A flat protein surface that mixes greasy and charged residues sets two demands at once. The binder must cover the greasy parts with side chains of the right size, and it must give each nearby charge a suitable partner. The target here, a MarR family winged helix-turn-helix transcriptional regulator from unclassified Streptomyces, has such a surface. MarR proteins are bacterial regulators that bind DNA, typically as dimers.

Target sequence: MAANVAGEDRLENQWRDILSVHARTMCEIDRALHPHGLGASDFEVLDVLVSSELAHEGEHCRVQNIADRVHLSQSALSRLIGRLEKDGLVERTGCLEDRRGVWVALTRKGRDLHTEVRPLQRAVLTRMLNAQVRSS

The binder is a small helical protein of 94 residues.

Starting binder sequence: SLFSPEEIKRLEKVIPKNPALAILYKTMLKRIKKTEGDPAAYRSAQQDLESVLALAKRFEEKGPKDPVQIAILAAQIEKYAPYLTEEELRIARQ

Predicted structure:
């Protein structure tokens, strides 16, 4: 009984550490990408689209599939895609094969921006996740 | 966005003039060859080469002192540090 209660408190502390690392990592990515006009979540959407292209899943990706991979609500993702489209980084398209879904593709500007800043985002991610080890 | 083997051969003949970019470029080309048996590493190495080429173009456009582009260069140097000699790393970091 007592050991089980102490284990639950340790799990809660581990959970708070994960939340802290995530929040600080997103903040540092936002800071690194800000001079390029991108937020951390903006980059995640671009990165999913690039990954889909490289895996030969096509140049178009359904909004629902993007939402599942970036772990955003569909409403938050819809607003984010709207901003990216306004900035000329992505575009919404009607899929010729499935006209009921909303599909998103990178523009050339979006692809070029992703190529340019990917090293910054990867460097921050590596630094923050490798440095997350605090002695428990 | 990925480079074909023929494109890789052509890229081996054109080296950026900037010393840090030249070191990274040559190292990245070697890593692409070394990672052919690992699809994820191969793809990542090719994406890094694309980024160095984009960075070289930015240095031509904005000069080598633009802090935004220097931050990207620094990120790449630290990622590739394990594959550089001590002298190459010293040159790249200056």
């Amino acid at each position: 009984m007592a050991a089980n209660v102490a284990g639950e408190d340790r799990l809660e502390n581990q959970w708070r550490d994960i939340l802290s690392v995530h929040a600080r990592t997103m903040c540092e990515i936002d800071r690194a990408l800000h001079p390029h006009g991108l937020g951390a979540s903006d980059f995640e959407v671009l990165d999913v689209l690039v990954s889909s292209e490289l895996a030969h899943e096509g140049e178009h990706c359904r909004v629902q599939n993007i939402a599942d991979r970036v772990h955003l609500s569909q409403s938050a993702l819809s607003r984010l895609i709207g901003r990216l489209e306004k900035d000329g980084l992505v575009e919404r398209t009607g899929c010729l094969e499935d006209r009921r879904g909303v599909w998103v593709a990178l523009t050339r500007k979006g692809r070029d921006l992703h190529t340019e800043v990917r090293p910054l985002q990867r460097a921050v991610l590596t630094r923050m996740l490798n440095a997350q080890v605090r002695s428990s | 966005s990925l480079f074909s083997p023929e494109e890789i051969k052509r890229l081996e003949k054109v080296i950026p003039k900037n010393p840090a970019l030249a070191i990274l470029y040559k190292t990245m080309l070697k890593r692409i060859k070394k990672t052919e048996g690992d699809p994820a590493a191969y793809r990542s190495a090719q994406q890094d080469l694309e980024s160095v080429l984009a960075l070289a173009k930015r240095f031509e456009e904005k000069g080598p002192k633009d802090p935004v582009q220097i931050a990207i260069l620094a990120a790449q140097i630290e990622k590739y540090a394990p594959y550089l000699t001590e002298e190459e790393l010293r040159i790249a970091r200056q």

The target's site is built mostly from helices. V50, L54, A55, P119, L120 and A123 offer nonpolar surface. Among them stand the acid E116 and the bases R118, R122 and R127, with H36, H56 and H114 nearby. The starting binder met this surface with helix 3, helix 4 and a loop at its N-terminus. In the model, binder residue L2 covered L54, I72 lay across E116, P119 and L120, and two salt bridges crossed the interface: D48 with R118, and R58 with E116.

All structures and all verdicts on binding given here were computed; none was measured in a laboratory. Each change was made to the best design so far, called the reference, and was kept only if binding was predicted to improve.

## Trial 1: Q47N

Q47 sat on helix 3 of the binder, where it packed against the target's L54 and hydrogen-bonded to R118. The change to asparagine kept the amide group but shortened the side chain by one carbon.

Binding after Q47N was predicted to be much weaker, and the reference stayed as it was. The model gave no reliable placement for the variant, so its contacts cannot be read. The shorter side chain may have been unable to serve both L54 and R118.

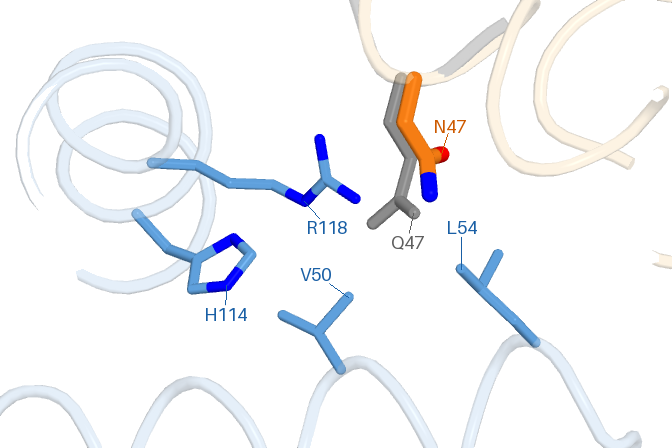
Close-up of Q47N laid onto the earlier pose, with the old side chain in gray, the new one in orange and target residues V50, L54, H114 and R118 in blue. In every panel, a dashed line is a polar contact in that particular model; the discussion ignores those that don't recur across predictions.

## Trial 2: I72K

I72, on helix 4 of the binder, packed against E116, P119 and L120 of the target. Lysine replaced this branched, greasy side chain with a long, positively charged one.

With I72K, binding came out much weaker than for the reference in the prediction, and isoleucine was retained. No trustworthy pose emerged. A charge placed against P119 and L120 was probably costly, and the nearby acid E116 evidently did not make up for it.

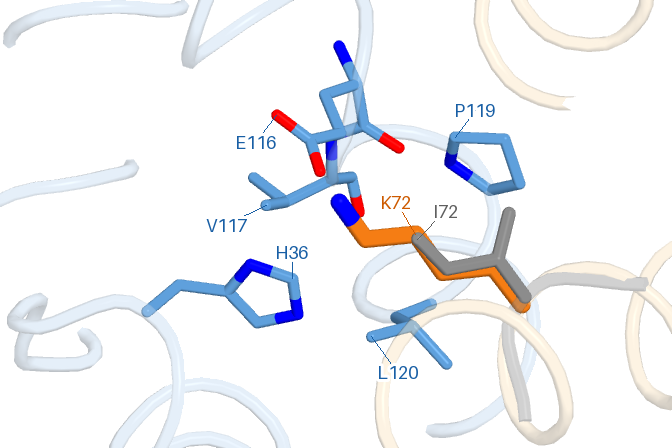
Close-up of I72K laid onto the earlier pose, with target residues H36, E116, V117, P119 and L120.

## Trial 3: Q47V

This change returned to Q47, still touching L54 and R118 of the target. Valine is nonpolar and cannot form a side-chain hydrogen bond.

Binding was evaluated computationally for Q47V, which was predicted to hurt binding badly. The starting design remained the reference. Again the model could not place the binder with confidence. Valine might have suited L54, but it had nothing to offer R118, and that loss is a plausible reason for the result.

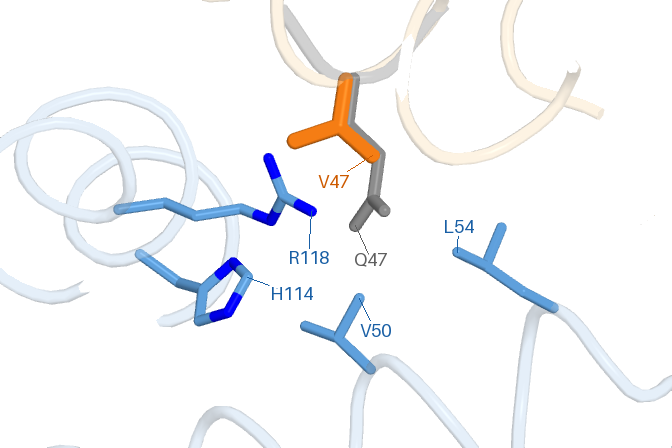
Close-up of Q47V laid onto the earlier pose, with target residues V50, L54, H114 and R118.

## Trial 4: E50A

E50, on helix 3, packed against the target's T115 and had no charged partner there. Alanine removed both the charge and most of the side chain.

Binding after E50A was predicted to be stronger, so A50 was carried forward into the reference. The new residue made only slight contact with T115, and no new contact accounts for the gain. One possibility is that an unpaired acid had cost more than its packing returned.

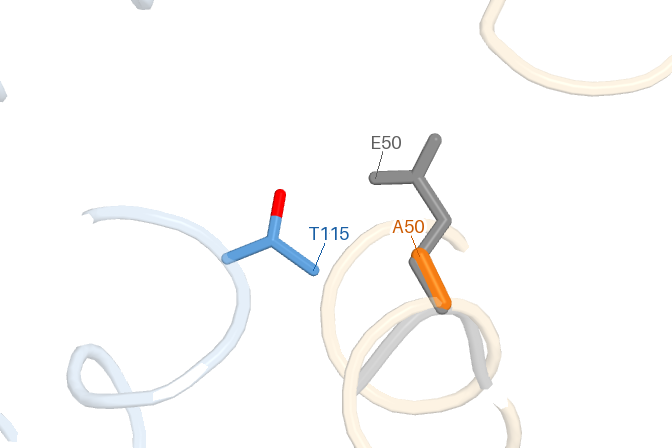
Close-up of E50A, with target residue T115.

## Trial 5: R58Y

R58, toward the far end of helix 3, formed a salt bridge with the target's E116. Tyrosine is large and aromatic but carries no positive charge.

With R58Y, binding came out much weaker than for the reference in the model, and arginine stayed. The predicted complex was too uncertain to show what Y58 touched. The likely reason is the loss of the charge that had answered E116.

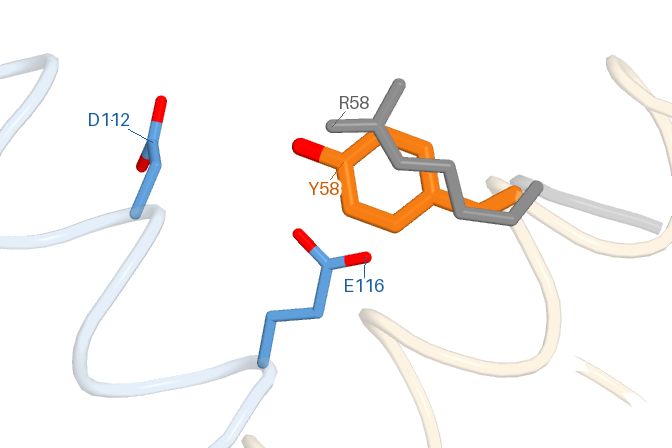
Close-up of R58Y laid onto the earlier pose, with target residues D112 and E116.

## Trial 6: V68K

V68, near the start of helix 4, packed against the target's H36. Lysine made the side chain longer and gave it a positive charge.

Binding was evaluated computationally for V68K, which was predicted to help. K68 joined A50 in the reference. The lysine packed against P35 as well as H36, and on helix 3 the binder's S51 now packed against T115. The longer side chain probably explains the added reach to P35; this trial alone could not show whether the charge mattered.

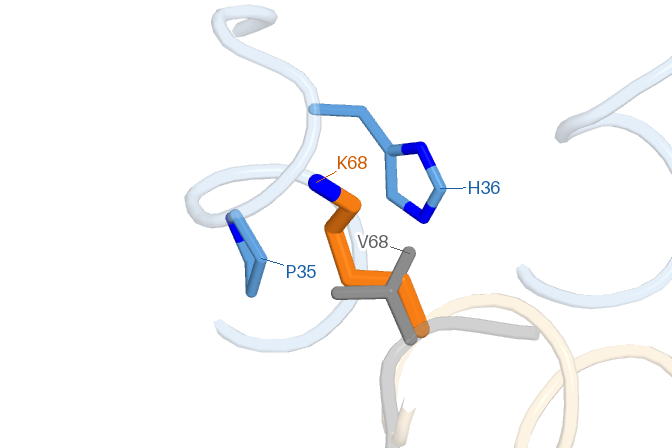
Close-up of V68K, with target residues P35 and H36.

## Trial 7: K68L

The next change tested the same position with a side chain that was still fairly long but uncharged. K68 had been packing against P35 and H36 of the target.

Binding after K68L was predicted to be about the same, and lysine was kept. L68 packed against the same two target residues, while S51 lost its packing on T115. Since leucine did about as well, the contact with P35 and H36 seems to depend more on side-chain size than on charge.

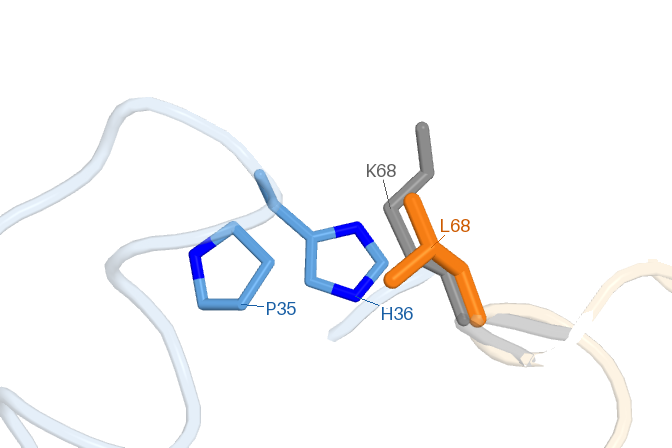
Close-up of K68L, with target residues P35 and H36.

## Trial 8: L2Y

L2 sat in the binder's N-terminal loop and packed against the target's L54. Tyrosine brought a larger, aromatic side chain tipped with a hydroxyl group.

With L2Y, binding came out much weaker than for the reference by prediction, and leucine stayed. Y2 still packed against L54, though S51 again lost its packing on T115. That second loss is a poor explanation, because K68L had shown it too with little effect. The contacts leave the size of the drop unexplained; the added bulk or the hydroxyl may be at fault.

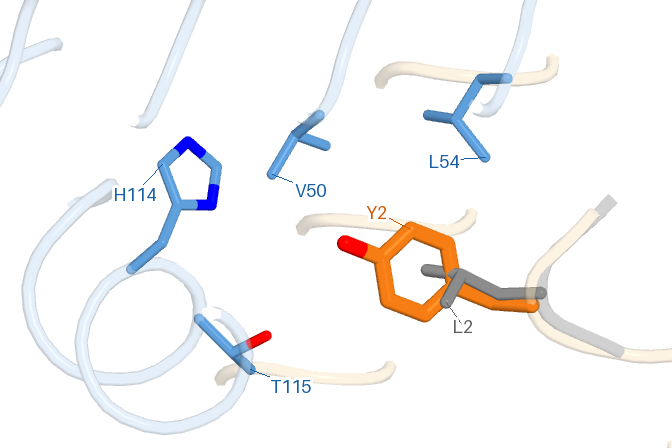
Close-up of L2Y, with target residues V50, L54, H114 and T115.

## Trial 9: L2F

Phenylalanine has the ring of tyrosine without the hydroxyl. It replaced the same L2, which packed against L54.

Binding was evaluated computationally for L2F, which was predicted neither to help nor to hurt. The reference kept its leucine. F2 packed against L54 as leucine had. The ring itself was therefore tolerated, which makes tyrosine's polar hydroxyl the likelier problem beside this greasy residue.

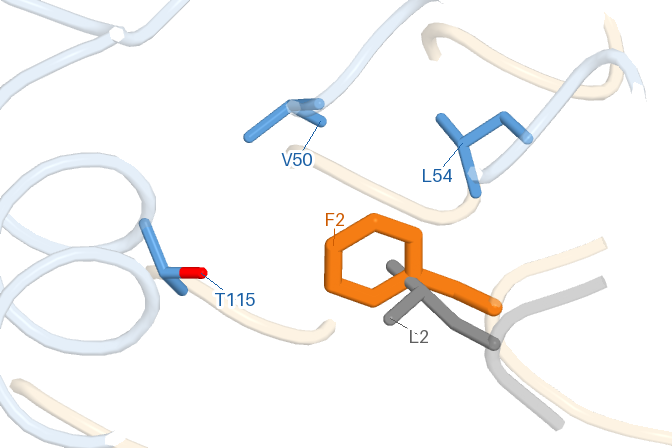
Close-up of L2F, with target residues V50, L54 and T115.

## Trial 10: A75Q

A75, on helix 4, packed its small side chain against the target's P119. Glutamine is much longer and polar.

Binding after A75Q was predicted to be much weaker, and alanine was retained. The model offered no dependable pose. The larger side chain probably did not fit where the helix ran close to the target, although its polarity may also have counted against it.

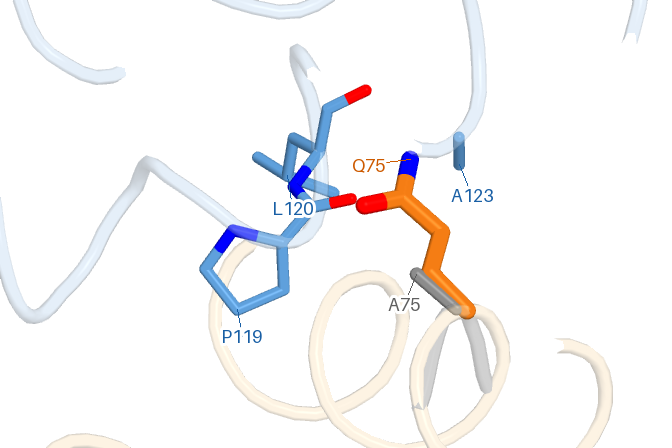
Close-up of A75Q laid onto the earlier pose, with target residues P119, L120 and A123.

## Trial 11: Q47E

Here Q47, packed against L54 and hydrogen-bonded to R118, became glutamate. The two side chains are nearly the same size, but glutamate is negatively charged.

With Q47E, binding came out weaker than for the reference in the model, though the drop was smaller than with asparagine or valine. Glutamine stayed in place. E47 still packed against R118 but lost both the contact with L54 and the hydrogen bond. An acid beside an arginine might look favorable, yet the charge may have suited the greasy L54 poorly.

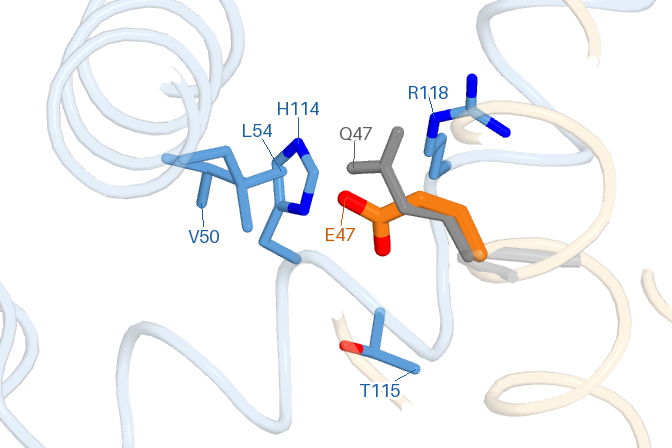
Close-up of Q47E, with target residues V50, L54, H114, T115 and R118.

## Trial 12: Q47P

Proline was tried at the same position, in place of the glutamine that touched L54 and R118. It has no amide side chain, and it fits poorly within a helix.

Binding was evaluated computationally for Q47P, which was predicted to hurt binding severely. The reference was unchanged. No firm placement resulted. Proline probably disturbed helix 3, which also carries D48, S51 and R58, besides removing the glutamine's own contacts.

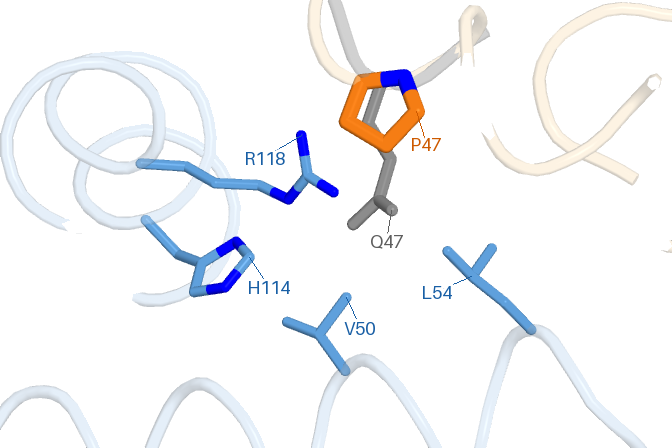
Close-up of Q47P laid onto the earlier pose, with target residues V50, L54, H114 and R118.

## Trial 13: S51Q

S51, one helical turn beyond Q47, packed against T115 and P119 of the target. Glutamine kept a polar side chain but made it much larger.

Binding after S51Q was predicted to be much weaker, and serine was kept. The model did not commit to a binding pose. Because both residues are polar, size is the more likely cause: this spot may have little room for a longer side chain.

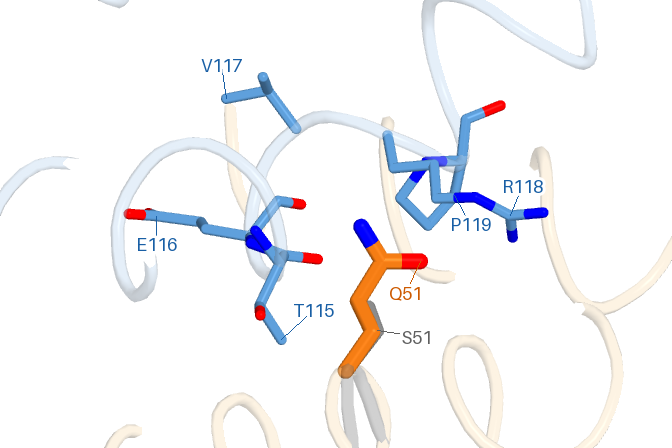
Close-up of S51Q laid onto the earlier pose, with target residues T115, E116, V117, R118 and P119.

## Trial 14: D48A

D48, on helix 3, formed a salt bridge with the target's R118. Alanine removed the negative charge.

With D48A, binding came out much weaker than for the reference by prediction, and aspartate stayed. The binder took up a different pose, in which A48 had no lasting contact with the target. Losing the partner for R118 is the probable cause, and the shift suggests that this salt bridge helped hold the binder in position.

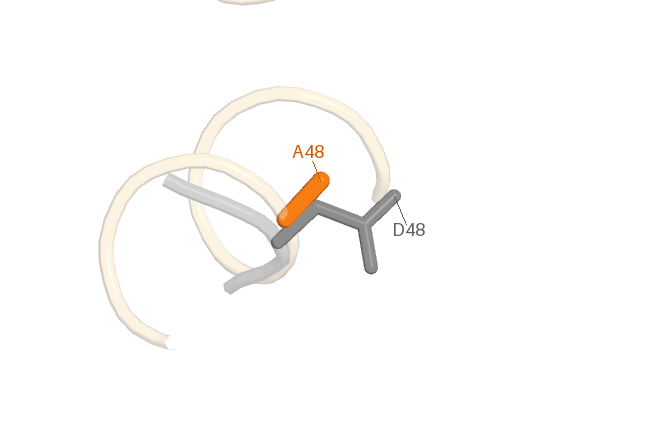
Close-up of D48A, with the old binder laid onto the new pose and no target residue near enough to be drawn.

## Trial 15: K79V

K79, near the end of helix 4, placed its positive charge close to the target's R118, which is also positive. Valine is shorter, nonpolar and uncharged.

Binding was evaluated computationally for K79V, which was predicted to help. V79 joined A50 and K68 in the reference. It packed against R122 and A123, and the neighboring E78 formed a salt bridge with R127. In exchange, Q47 lost its hydrogen bond to R118, and S51 its packing on T115. Relief from like charges probably contributed, but its share cannot be separated from that of the new contacts.

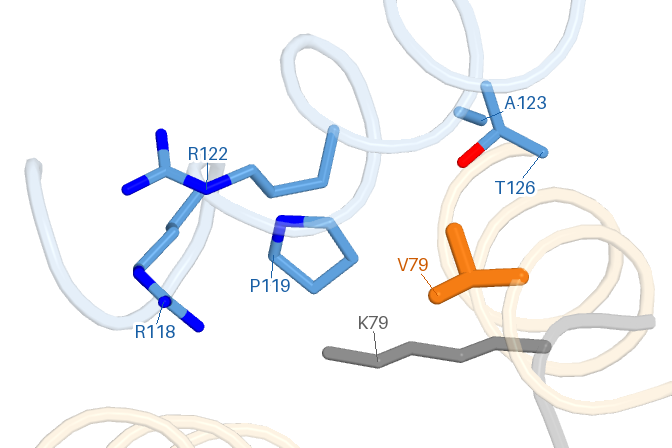
Close-up of K79V, with target residues R118, P119, R122, A123 and T126.

## Trial 16: S1D

S1, the first residue of the N-terminal loop, made only slight contact with the target's H56. Aspartate added a negative charge.

Binding after S1D was predicted to be about the same, and serine was kept. A hydrogen bond to H56 appeared, but it came from the backbone of residue 1, not from the new acidic side chain. One such bond at the edge of the interface may add little.

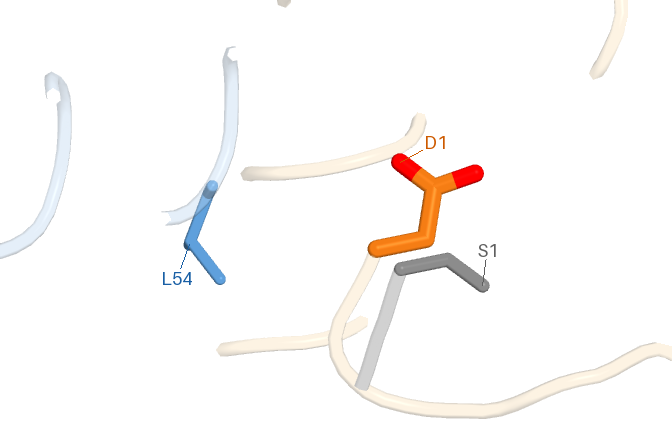
Close-up of S1D, with target residue L54.

## Trial 17: A71V

A71, on helix 4 beside I72, just grazed the target's L120. Valine was a modest increase in greasy bulk.

With A71V, binding came out about equal to the reference in the model, and alanine stayed. V71 touched L120 no more than alanine had. Elsewhere, R58 packed against E116 and K68 hydrogen-bonded to the backbone of P35, while Q69 lost its hydrogen bond to E116. These gains and losses may have roughly offset one another.

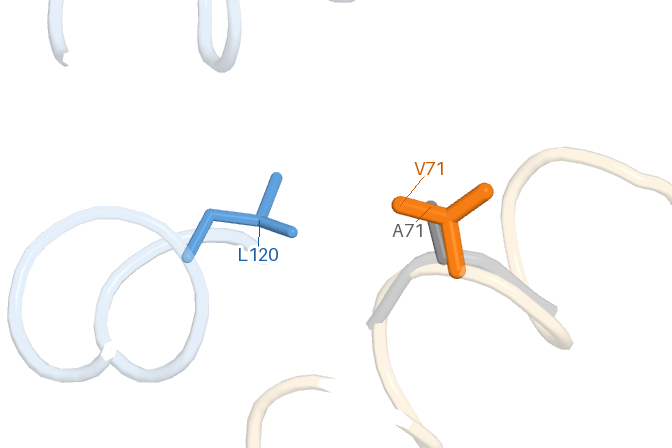
Close-up of A71V, with target residue L120.

## The resulting design

The best design carried three changes from the start: E50A, V68K and K79V. Its binding was predicted to be far stronger than that of the starting binder, and its modelled interface was well defined.

Final binder sequence: SLFSPEEIKRLEKVIPKNPALAILYKTMLKRIKKTEGDPAAYRSAQQDLASVLALAKRFEEKGPKDPKQIAILAAQIEVYAPYLTEEELRIARQ

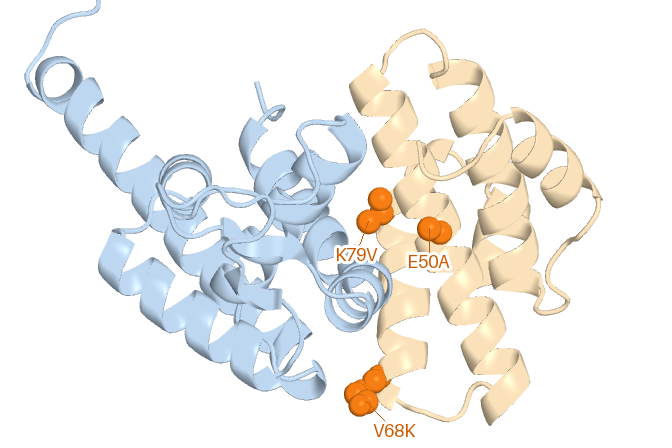
The whole final complex, with the target in pale blue, the binder in pale orange and the side chains that differ from the start as orange spheres.

## What this target wants from a binder

The predictions favor a binder that matches the site's charges and keeps its greasy contacts greasy. On helix 3, an acid at position 48 should face R118, and a base at position 58 should face E116. Position 47 favors glutamine, which is long enough to reach both L54 and R118 and is uncharged; shorter, nonpolar, acidic and helix-breaking replacements all fared worse. Position 51 favors a small residue such as serine. At position 50, alanine was preferred to an unpaired acid, though the contacts do not explain why.

On helix 4, position 72 favors a nonpolar side chain against P119 and L120, and position 75 a small one. Position 68 favors a side chain long enough to cover P35 and H36, with or without a charge. Position 79 favors a small nonpolar residue over a base, since R118 and R122 already make that area positive. In the loop, position 2 favors a nonpolar residue against L54, either leucine or phenylalanine.

The changes to avoid are a lysine in the greasy contact at 72, a long side chain at 51 or 75, a tyrosine at 2, and the loss of either salt-bridging residue on helix 3. Several of these lessons rest on a single substitution, so they are best treated as predictions to test.